Substitutions in a nanobody against the toxin RelE

The target is the toxin RelE from Prolixibacteraceae: MNDVFLLDSFKHDAKRLIKKYRSLKHELEAFISETESKGAQGVALGGGLFKARLAVRSKGKGKSGGMRIVSYQEIILASENNVIYLVAIYDKSEVSSIDSKHINQILKNFGAR

The starting binder is a 124-residue nanobody: EVQLVESGGGVVQPGGSLRLSCAASGFTVRRYIMYWYRQAAGIERELIASIFPLGRTNYVDSVKGRFTISRDNSENTMYLQMNSLRAEDTGLYYCTAYLGHRGRGAFAYDNYYWGQGTLVTVSS

Predicted complex (target, then binder):
Amino acid sequence: MNDVFLLDSFKHDAKRLIKKYRSLKHELEAFISETESKGAQGVALGGGLFKARLAVRSKGKGKSGGMRIVSYQEIILASENNVIYLVAIYDKSEVSSIDSKHINQILKNFGAR
Amino acid sequence: EVQLVESGGGVVQPGGSLRLSCAASGFTVRRYIMYWYRQAAGIERELIASIFPLGRTNYVDSVKGRFTISRDNSENTMYLQMNSLRAEDTGLYYCTAYLGHRGRGAFAYDNYYWGQGTLVTVSS
């Protein structure tokens, strides 16, 4: 099992989005559970960062997951267990892509950079 | 109860060395991110070094190559070895522990715990 932590930046945005999209709480719980069993999800962005898509049923009629989750994985050679930090979540209908400067500042303040 | 107690501060000449200690209780230092911050008079606290649960470390550029963060899990203590000290390194040095919440439903805000600080003075 991998350790998964939710950063305050992630929690702040997740709480706002849960108020907007009622199903999101359940999708996030499932995402966290899957991350615990399988590790960081989605495409590697480099520097320990990953970006995953999240389908959110309440985002509108028949509509694909417009959410993205950015995670940071601490990697140590020869370790089977990983520590994953959920860094950011954003709604693609609000923002087409997350500003990399914003993510880097979160990581810098967190001491990962 | 979580407590962090810094020690090892003092007065040292430029070019000198000090080793700071952060004795922790109420949690296991190995499992959590730990930090050193410093604060010069009238300036905001600055994060200068971090050590992650799996052992990765990071440093702010102004101390890289001169300072080394480490921990001794058997003594439940984190250290900061400071070499080649400069006048601008003068300040209060704090250790910090990030005791974040894990797992499903962990939307509670994270707890950061701070020591009271140990003073480092670098003077010619």
């Amino acid at each position: 099992m991998n350790d998964v932590f939710l950063l305050d930046s992630f929690k702040h945005d997740a709480k706002r989005l849960i108020k907007k999209y009622r199903s999101l709480k359940h999708e996030l719980e499932a995402f966290i559970s899957e991350t615990e069993s399988k590790g960081a999800q989605g495409v590697a962005l480099g520097g320990g960062l990953f970006k995953a898509r999240l389908a959110v049923r309440s985002k509108g009629k028949g509509k694909s997951g417009g959410m993205r989750i950015v995670s940071y994985q601490e990697i140590i050679l020869a370790s089977e267990n990983n520590v994953i930090y959920l860094v950011a979540i954003y709604d693609k209908s609000e923002v087409s892509s997350i500003d990399s400067k914003h993510i880097n500042q979160i990581l810098k303040n967190f001491g990962a950079r | 109860e979580v407590q962090l107690v810094e020690s090892g501060g003092g007065v040292v000449q430029p070019g000198g060395s000090l080793r700071l200690s952060c004795a922790a209780s109420g949690f296991t230092v190995r499992r959590y991110i730990m930090y050193w911050y410093r604060q010069a008079a009238g300036i905001e606290r600055e994060l200068i070094a971090s050590i992650f649960p799996l052992g990765r470390t990071n440093y702010v550029d102004s101390v890289k190559g001169r300072f080394t963060i480490s921990r001794d899990n058997s003594e439940n203590t984190m250290y900061l070895q400071m070499n080649s000290l400069r006048a601008e390194d003068t300040g209060l040095y704090y250790c910090t522990a990030y005791l974040g919440h894990r797992g499903r439903g962990a939307f509670a805000y994270d707890n950061y715990y701070w020591g009271q600080g140990t003073l480092v003075t670098v003077s010619s």

Residues are numbered sequentially along each chain, not by an antibody scheme. Every structure and every change in binding described here comes from computation, and none has been checked by measurement.

In the starting model, the nanobody's CDR1 and CDR2 loops meet target strand residues E74, V83 and Y85 and the target's C-terminal tail, F110 to R113. CDR3 runs beside the target's N-terminal strand, D3 to L6, and reaches helices bearing D8, K11, I18 and I32. Each variant is made from, and compared with, the incumbent, the best design so far.

Y32→A, in CDR1, is predicted to boost binding and is carried forward. The tyrosine has no steady target contact, and alanine only grazes target F5, but the pose shifts. Binder I33, P53 and Y98 settle against F5, while I33 leaves target Y85 and binder Y35 leaves target F110. The benefit probably comes from the reseating that the smaller side chain allows.

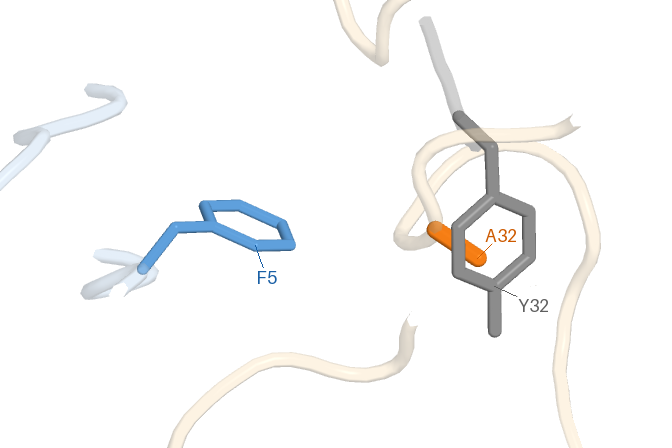
Y32→A beside target F5, with the old side chain gray, the new one orange and the target blue. Each close-up shows one of several predicted models, with close polar atoms joined by dashes; some don't hold up in repeat predictions, and the text doesn't count them.

The CDR3 pair Y98→N and R102→L scores below the incumbent. Tyrosine lies against target F5 and hydrogen-bonds to the backbone of L6, whereas the shorter asparagine hardly reaches either. Leucine gives up only marginal contacts with target D3 and F5, and binder I33 loses target F110. Position 98 is the likelier cause, though the substitutions are not separated.

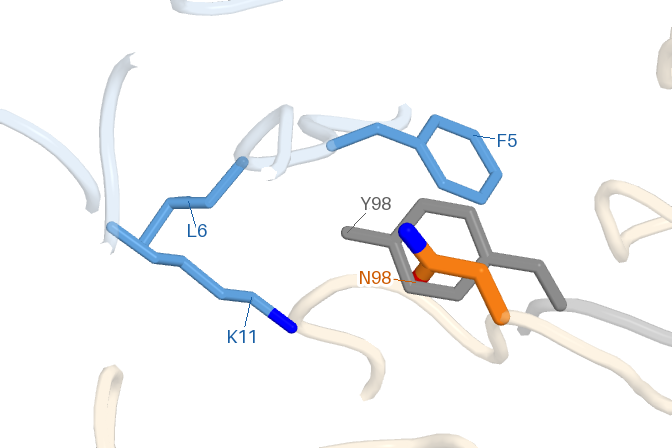
Y98→N with target F5, L6 and K11.

With Y98→T and F107→R, the nanobody is predicted to bind more weakly. Threonine lacks the tyrosine's backbone hydrogen bond and only brushes target F5. Farther along CDR3, F107 occupies a hydrophobic pocket formed by target L6, A14, I18 and L28. Arginine, whose charge is costly to bury, finds no lasting contact there. Either loss could contribute.

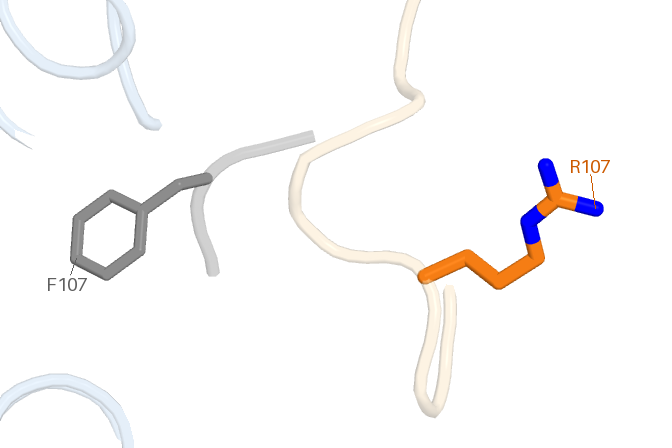
F107→R, with the old binder laid onto the new pose and no target residue near enough to draw.

A106→F, in CDR3, leaves predicted binding about the same and is not kept. Alanine sits at the edge of contact with target L6, E29 and I32, while phenylalanine presses against these and also K25 and L28. The contacts do not explain why the extra packing brings no gain.

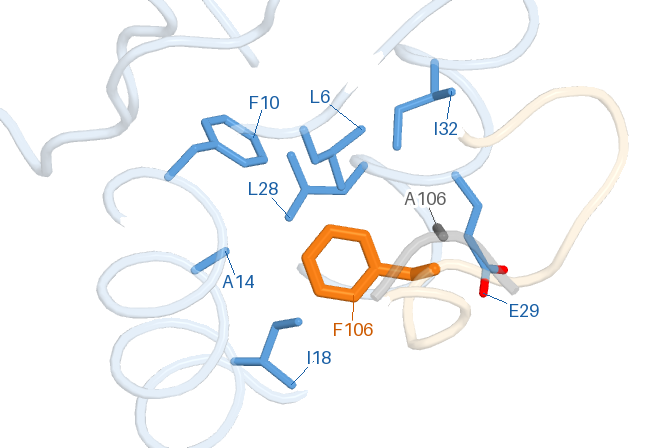
A106→F among target L6, F10, A14, I18, L28, E29 and I32.

Combining R31→K in CDR1 with R56→Y in CDR2 is predicted to diminish binding. Lysine preserves the salt bridge to target D3. Tyrosine rests on target E74, F110 and G111 but cannot replace the arginine's salt bridge to E74. Binder N58 gains a hydrogen bond to the backbone of target N109, while binder I33 and F52 lose target F110 and G111, respectively. The disturbance seems to center on position 56.

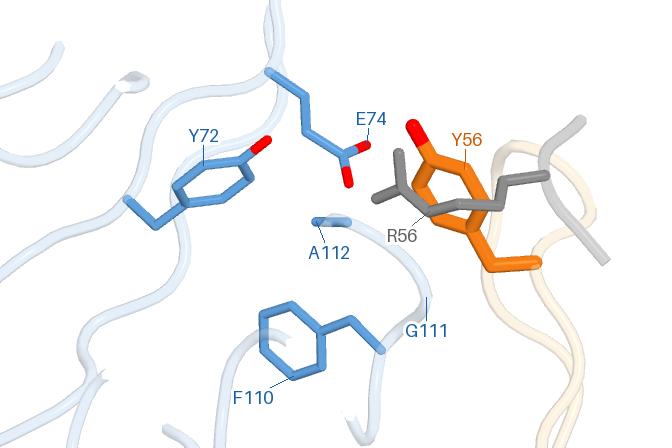
R56→Y with target Y72, E74, F110, G111 and A112.

A108→D, in CDR3, scores above the incumbent and replaces it. Alanine makes only glancing contact with target K11. Aspartate forms a salt bridge with target K25, which apparently outweighs the like charge of nearby E29. Binder R102 and the G103 backbone also engage target E36, although binder H101 and Y109 come away from target I32 and K15, respectively.

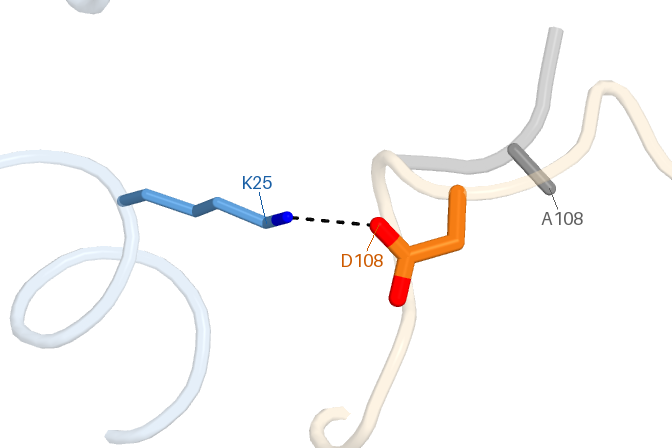
A108→D and target K25, with the old binder laid onto the new pose.

The CDR2 variant with L54→A and R56→S is predicted to bind more tightly, and both substitutions are kept. Alanine surrenders most of the leucine's contact with target E74, I76 and V83. Arginine, in this incumbent, hydrogen-bonds along the target backbone from G111 to R113, and serine retains only the bond to G111. Binder F52 gains contact with target A112, but with so much lost, the contacts do not readily account for the improvement.

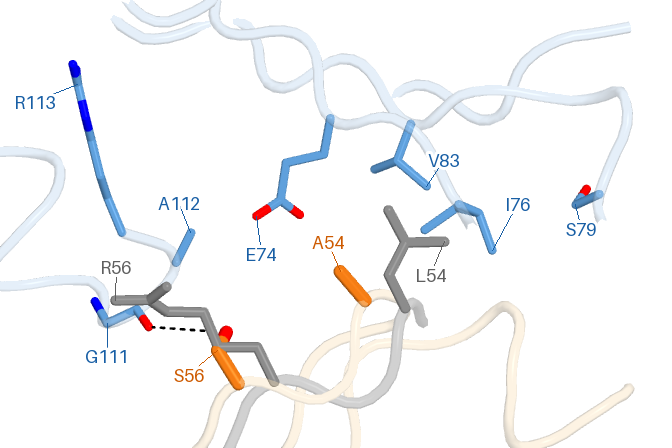
R56→S and L54→A with target E74, I76, S79, V83, G111, A112 and R113.

D108→S is predicted to diminish binding. The salt bridge to target K25 disappears, and serine holds no steady contact in its place. Since both alanine and serine fare worse than aspartate in single substitutions, the negative charge appears to be what matters, even with target E29 close by.

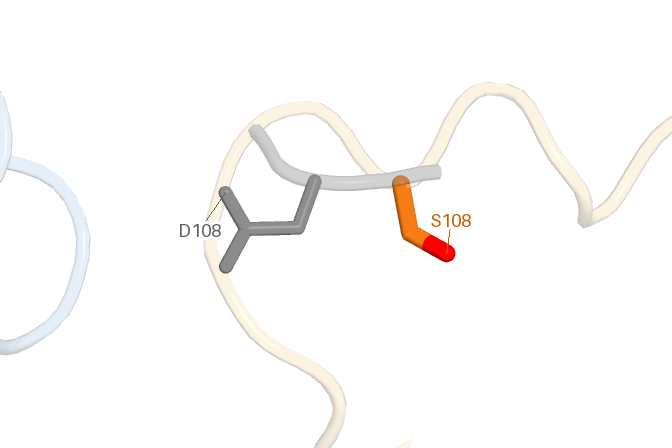
D108→S, with the old binder laid onto the new pose and no target residue within drawing range.

R102→S scores level with the incumbent, so arginine stays. Its salt bridge to target E36 gives way to faint serine contacts with I32 and E36. A salt bridge can repay little more than the cost of desolvating and ordering its partners, which may be the case here.

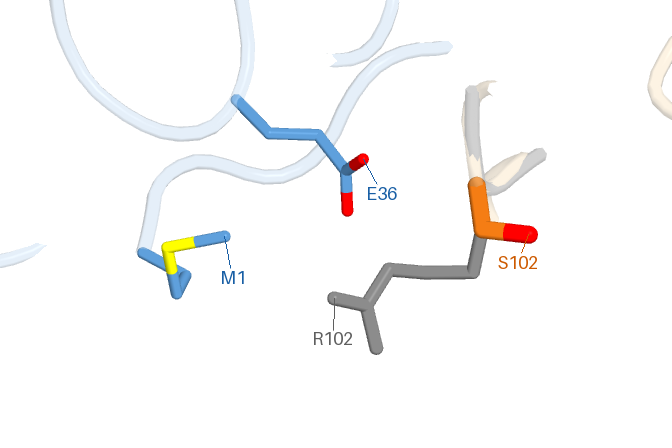
R102→S with target M1 and E36.

Together, F52→G in CDR2 and Y98→R make no appreciable difference to predicted binding and are set aside. Glycine removes a ring that lies across target Y85 and F110 to A112, although binder I33, Y35 and L47 pick up contacts in that region. Arginine trades the tyrosine's contacts with target F5 and L6 for a salt bridge to D8, near the like charge of K11. A loss and a gain may be cancelling.

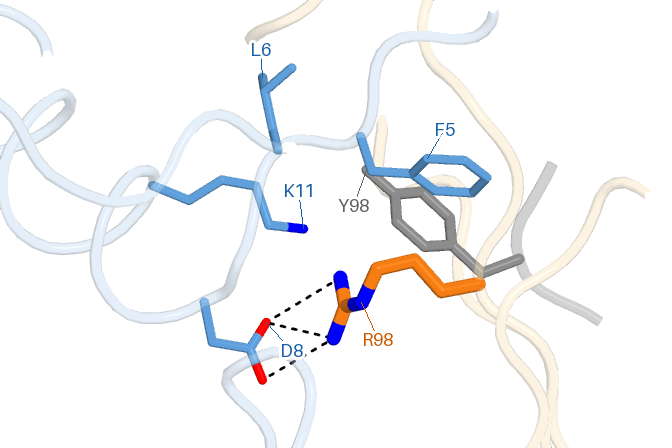
Y98→R with target F5, L6, D8 and K11.

The variant carrying R102→Y and F107→Y is predicted to bind far more weakly. Position 102 loses its salt bridge to target E36, but serine has shown that loss to be tolerable, so suspicion falls on position 107. Phenylalanine there is surrounded by target L6, F10, A14, I18, K25, L28 and I32, whereas tyrosine lies against only K25 and E29. The hydrophobic pocket plausibly cannot accommodate the added hydroxyl. Binder S56 and G105 also lose hydrogen bonds to the target.

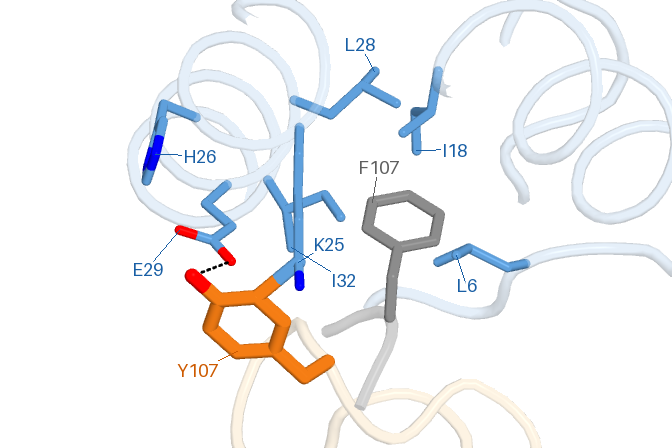
F107→Y with target L6, I18, K25, H26, L28, E29 and I32.

S56→R with Y98→R is predicted to boost binding, and this variant becomes the incumbent. The restored R56 keeps the serine's hydrogen bond to the target G111 backbone, also bonds to that of R113, and lies along A112 and R113. R98 leaves target F5 but retains the L6 backbone bond, forms a salt bridge with D8 and reaches F110. Around them, binder D110 pairs with target K11 and binder Y112 hydrogen-bonds to target D8. This polar network may underlie the gain, but neither substitution can take sole credit.

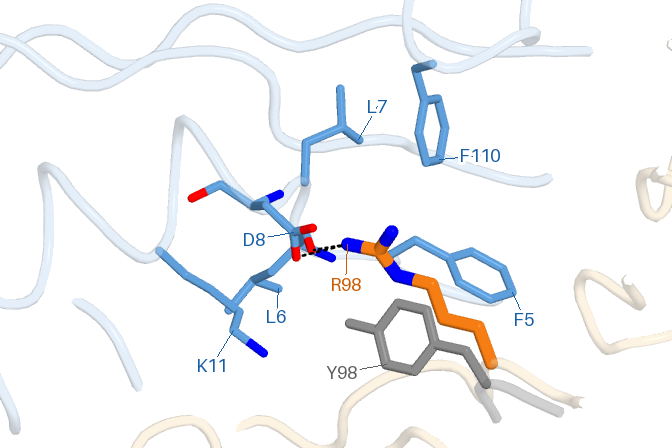
Y98→R among target F5, L6, L7, D8, K11 and F110.

F52→I and R56→W together score below the incumbent. Isoleucine keeps contact with target F110 and A112 but not with Y85 or G111. Tryptophan merely skims target E74 and G111 and makes none of the arginine's hydrogen bonds to the tail backbone. Binder N58 also slips off G111, so the pair appears to loosen CDR2's hold on the tail.

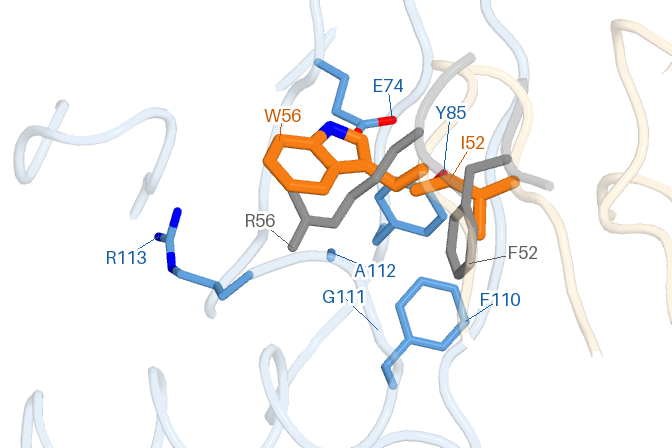
F52→I and R56→W with target E74, Y85, F110, G111, A112 and R113.

Predicted binding is essentially unchanged by A54→N with R98→Q, and neither is adopted. Asparagine turns the alanine's slight contact with target E74 into a hydrogen bond. Glutamine rests on target F5 but gives up L6, D8 and F110, and binder D110 loses its salt bridge to target K11. The new bond may offset these losses, or R98 may contribute less than its contacts suggest.

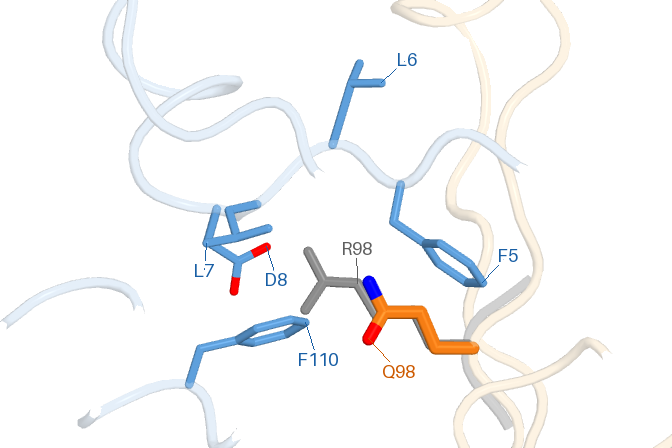
R98→Q with target F5, L6, L7, D8 and F110.

G105→P, in CDR3, scores about even with the incumbent, which stands. Proline has no amide hydrogen, and the glycine's backbone hydrogen bond to target E29 is lost. So are the links from binder R102 and G103 to target E36, while binder H101 moves from target L6 to I32. These polar contacts along the helix seem dispensable.

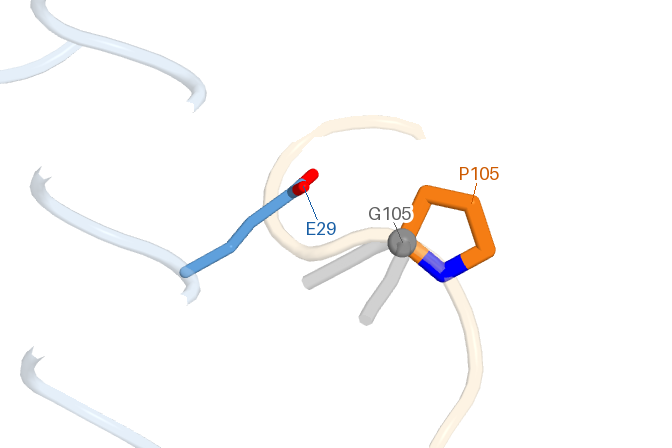
G105→P beside target E29.

The adjacent CDR3 substitutions L99→H and G100→V are predicted to diminish binding. Histidine, like leucine, scarcely meets target F5, while valine adds contact with D3 and F5. However, binder R98 loses its hydrogen bond to target L6, binder G103 its bond to E36, and binder D110 its salt bridge to K11. A branched residue in place of flexible glycine may distort the loop, though histidine could share the blame.

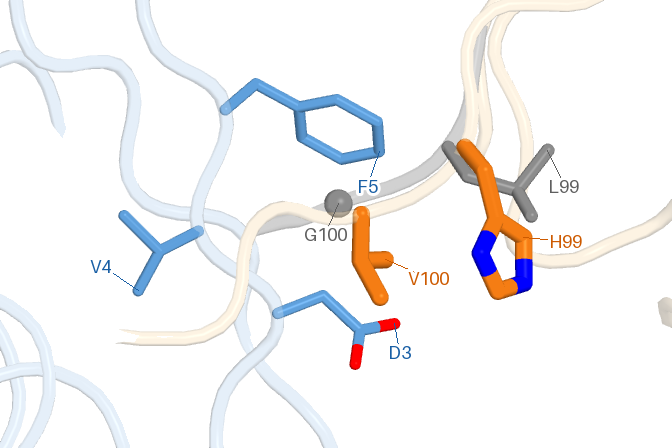
G100→V and L99→H with target D3, V4 and F5.

R102→S, now made in the incumbent bearing R56 and R98, again has no clear effect on predicted binding and is not retained. Serine forfeits the salt bridge and stays on the fringe of target I32 and E36. The same result in both backgrounds suggests that this bridge adds little.

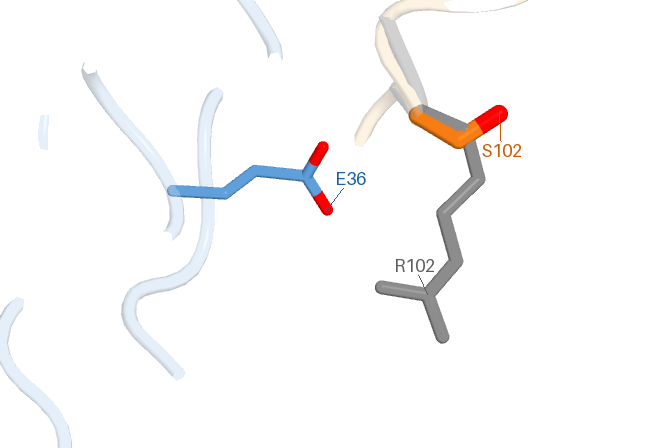
R102→S beside target E36.

With R104→Y in CDR3, the nanobody is predicted to bind about as tightly as before, and the incumbent remains. Both side chains make only light contact with target E29 and S33, so the arginine's charge apparently earns little despite the neighboring glutamate.

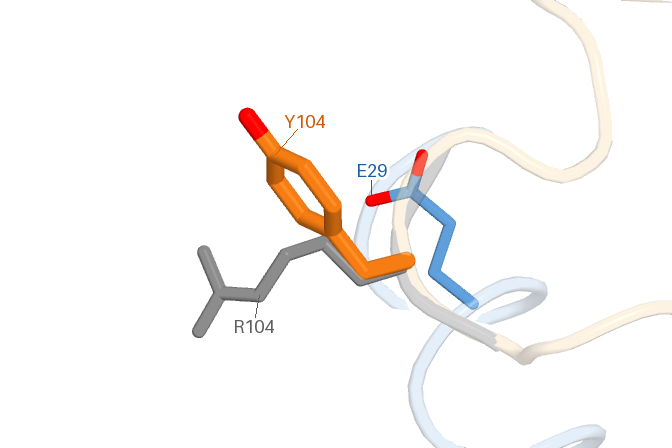
R104→Y beside target E29.

L99→M scores on a par with the incumbent and is not carried forward. Leucine and methionine each just graze target F5, consistent with a conservative exchange at the margin of the interface.

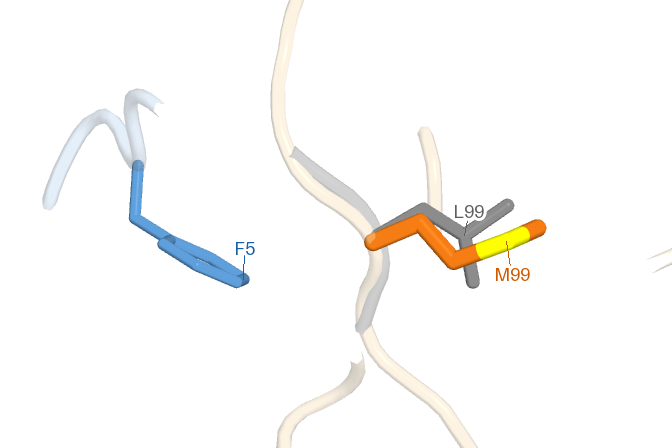
L99→M beside target F5.

The best design overall carries Y32→A, L54→A, Y98→R and A108→D. It scores far above the start, and its interface is predicted with confidence. Its sequence is: EVQLVESGGGVVQPGGSLRLSCAASGFTVRRAIMYWYRQAAGIERELIASIFPAGRTNYVDSVKGRFTISRDNSENTMYLQMNSLRAEDTGLYYCTARLGHRGRGAFDYDNYYWGQGTLVTVSS

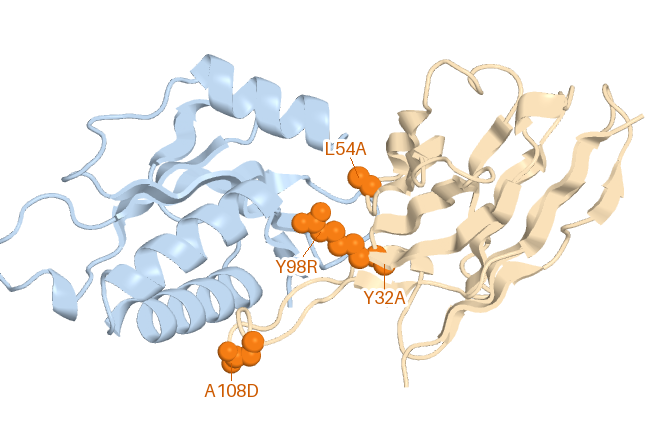
The whole final complex, with the target pale blue, the binder pale orange and the side chains that differ from the start as orange spheres.

Against this target, the predictions favor a CDR3 that places phenylalanine at 107 in the pocket lined by target L6, F10, A14, I18, L28 and I32, with aspartate at 108 to meet target K25. Arginine at 98 suits target D8 and the L6 backbone, supported by binder D110 and Y112, although its benefit is seen only in combination. Binder H101 ties the loop to target V4, backbone to backbone.

In CDR1 and CDR2, they favor a small residue at 32, which appears to let binder I33 and P53 sit on target F5, and the best design keeps a positive charge at 31 facing target D3. The target's tail is held by phenylalanine at 52 and by hydrogen-bonding side chains, arginine or serine at 56 and asparagine at 58. Alanine suffices at 54.

Binder positions 99, 102, 104, 105 and 106 each tolerate a single substitution without predicted gain. The changes to avoid are loss of the negative charge at 108 and, on the evidence of paired substitutions, arginine or tyrosine at 107, an aromatic residue at 56, a short polar residue at 98, and valine at 100 alongside histidine at 99.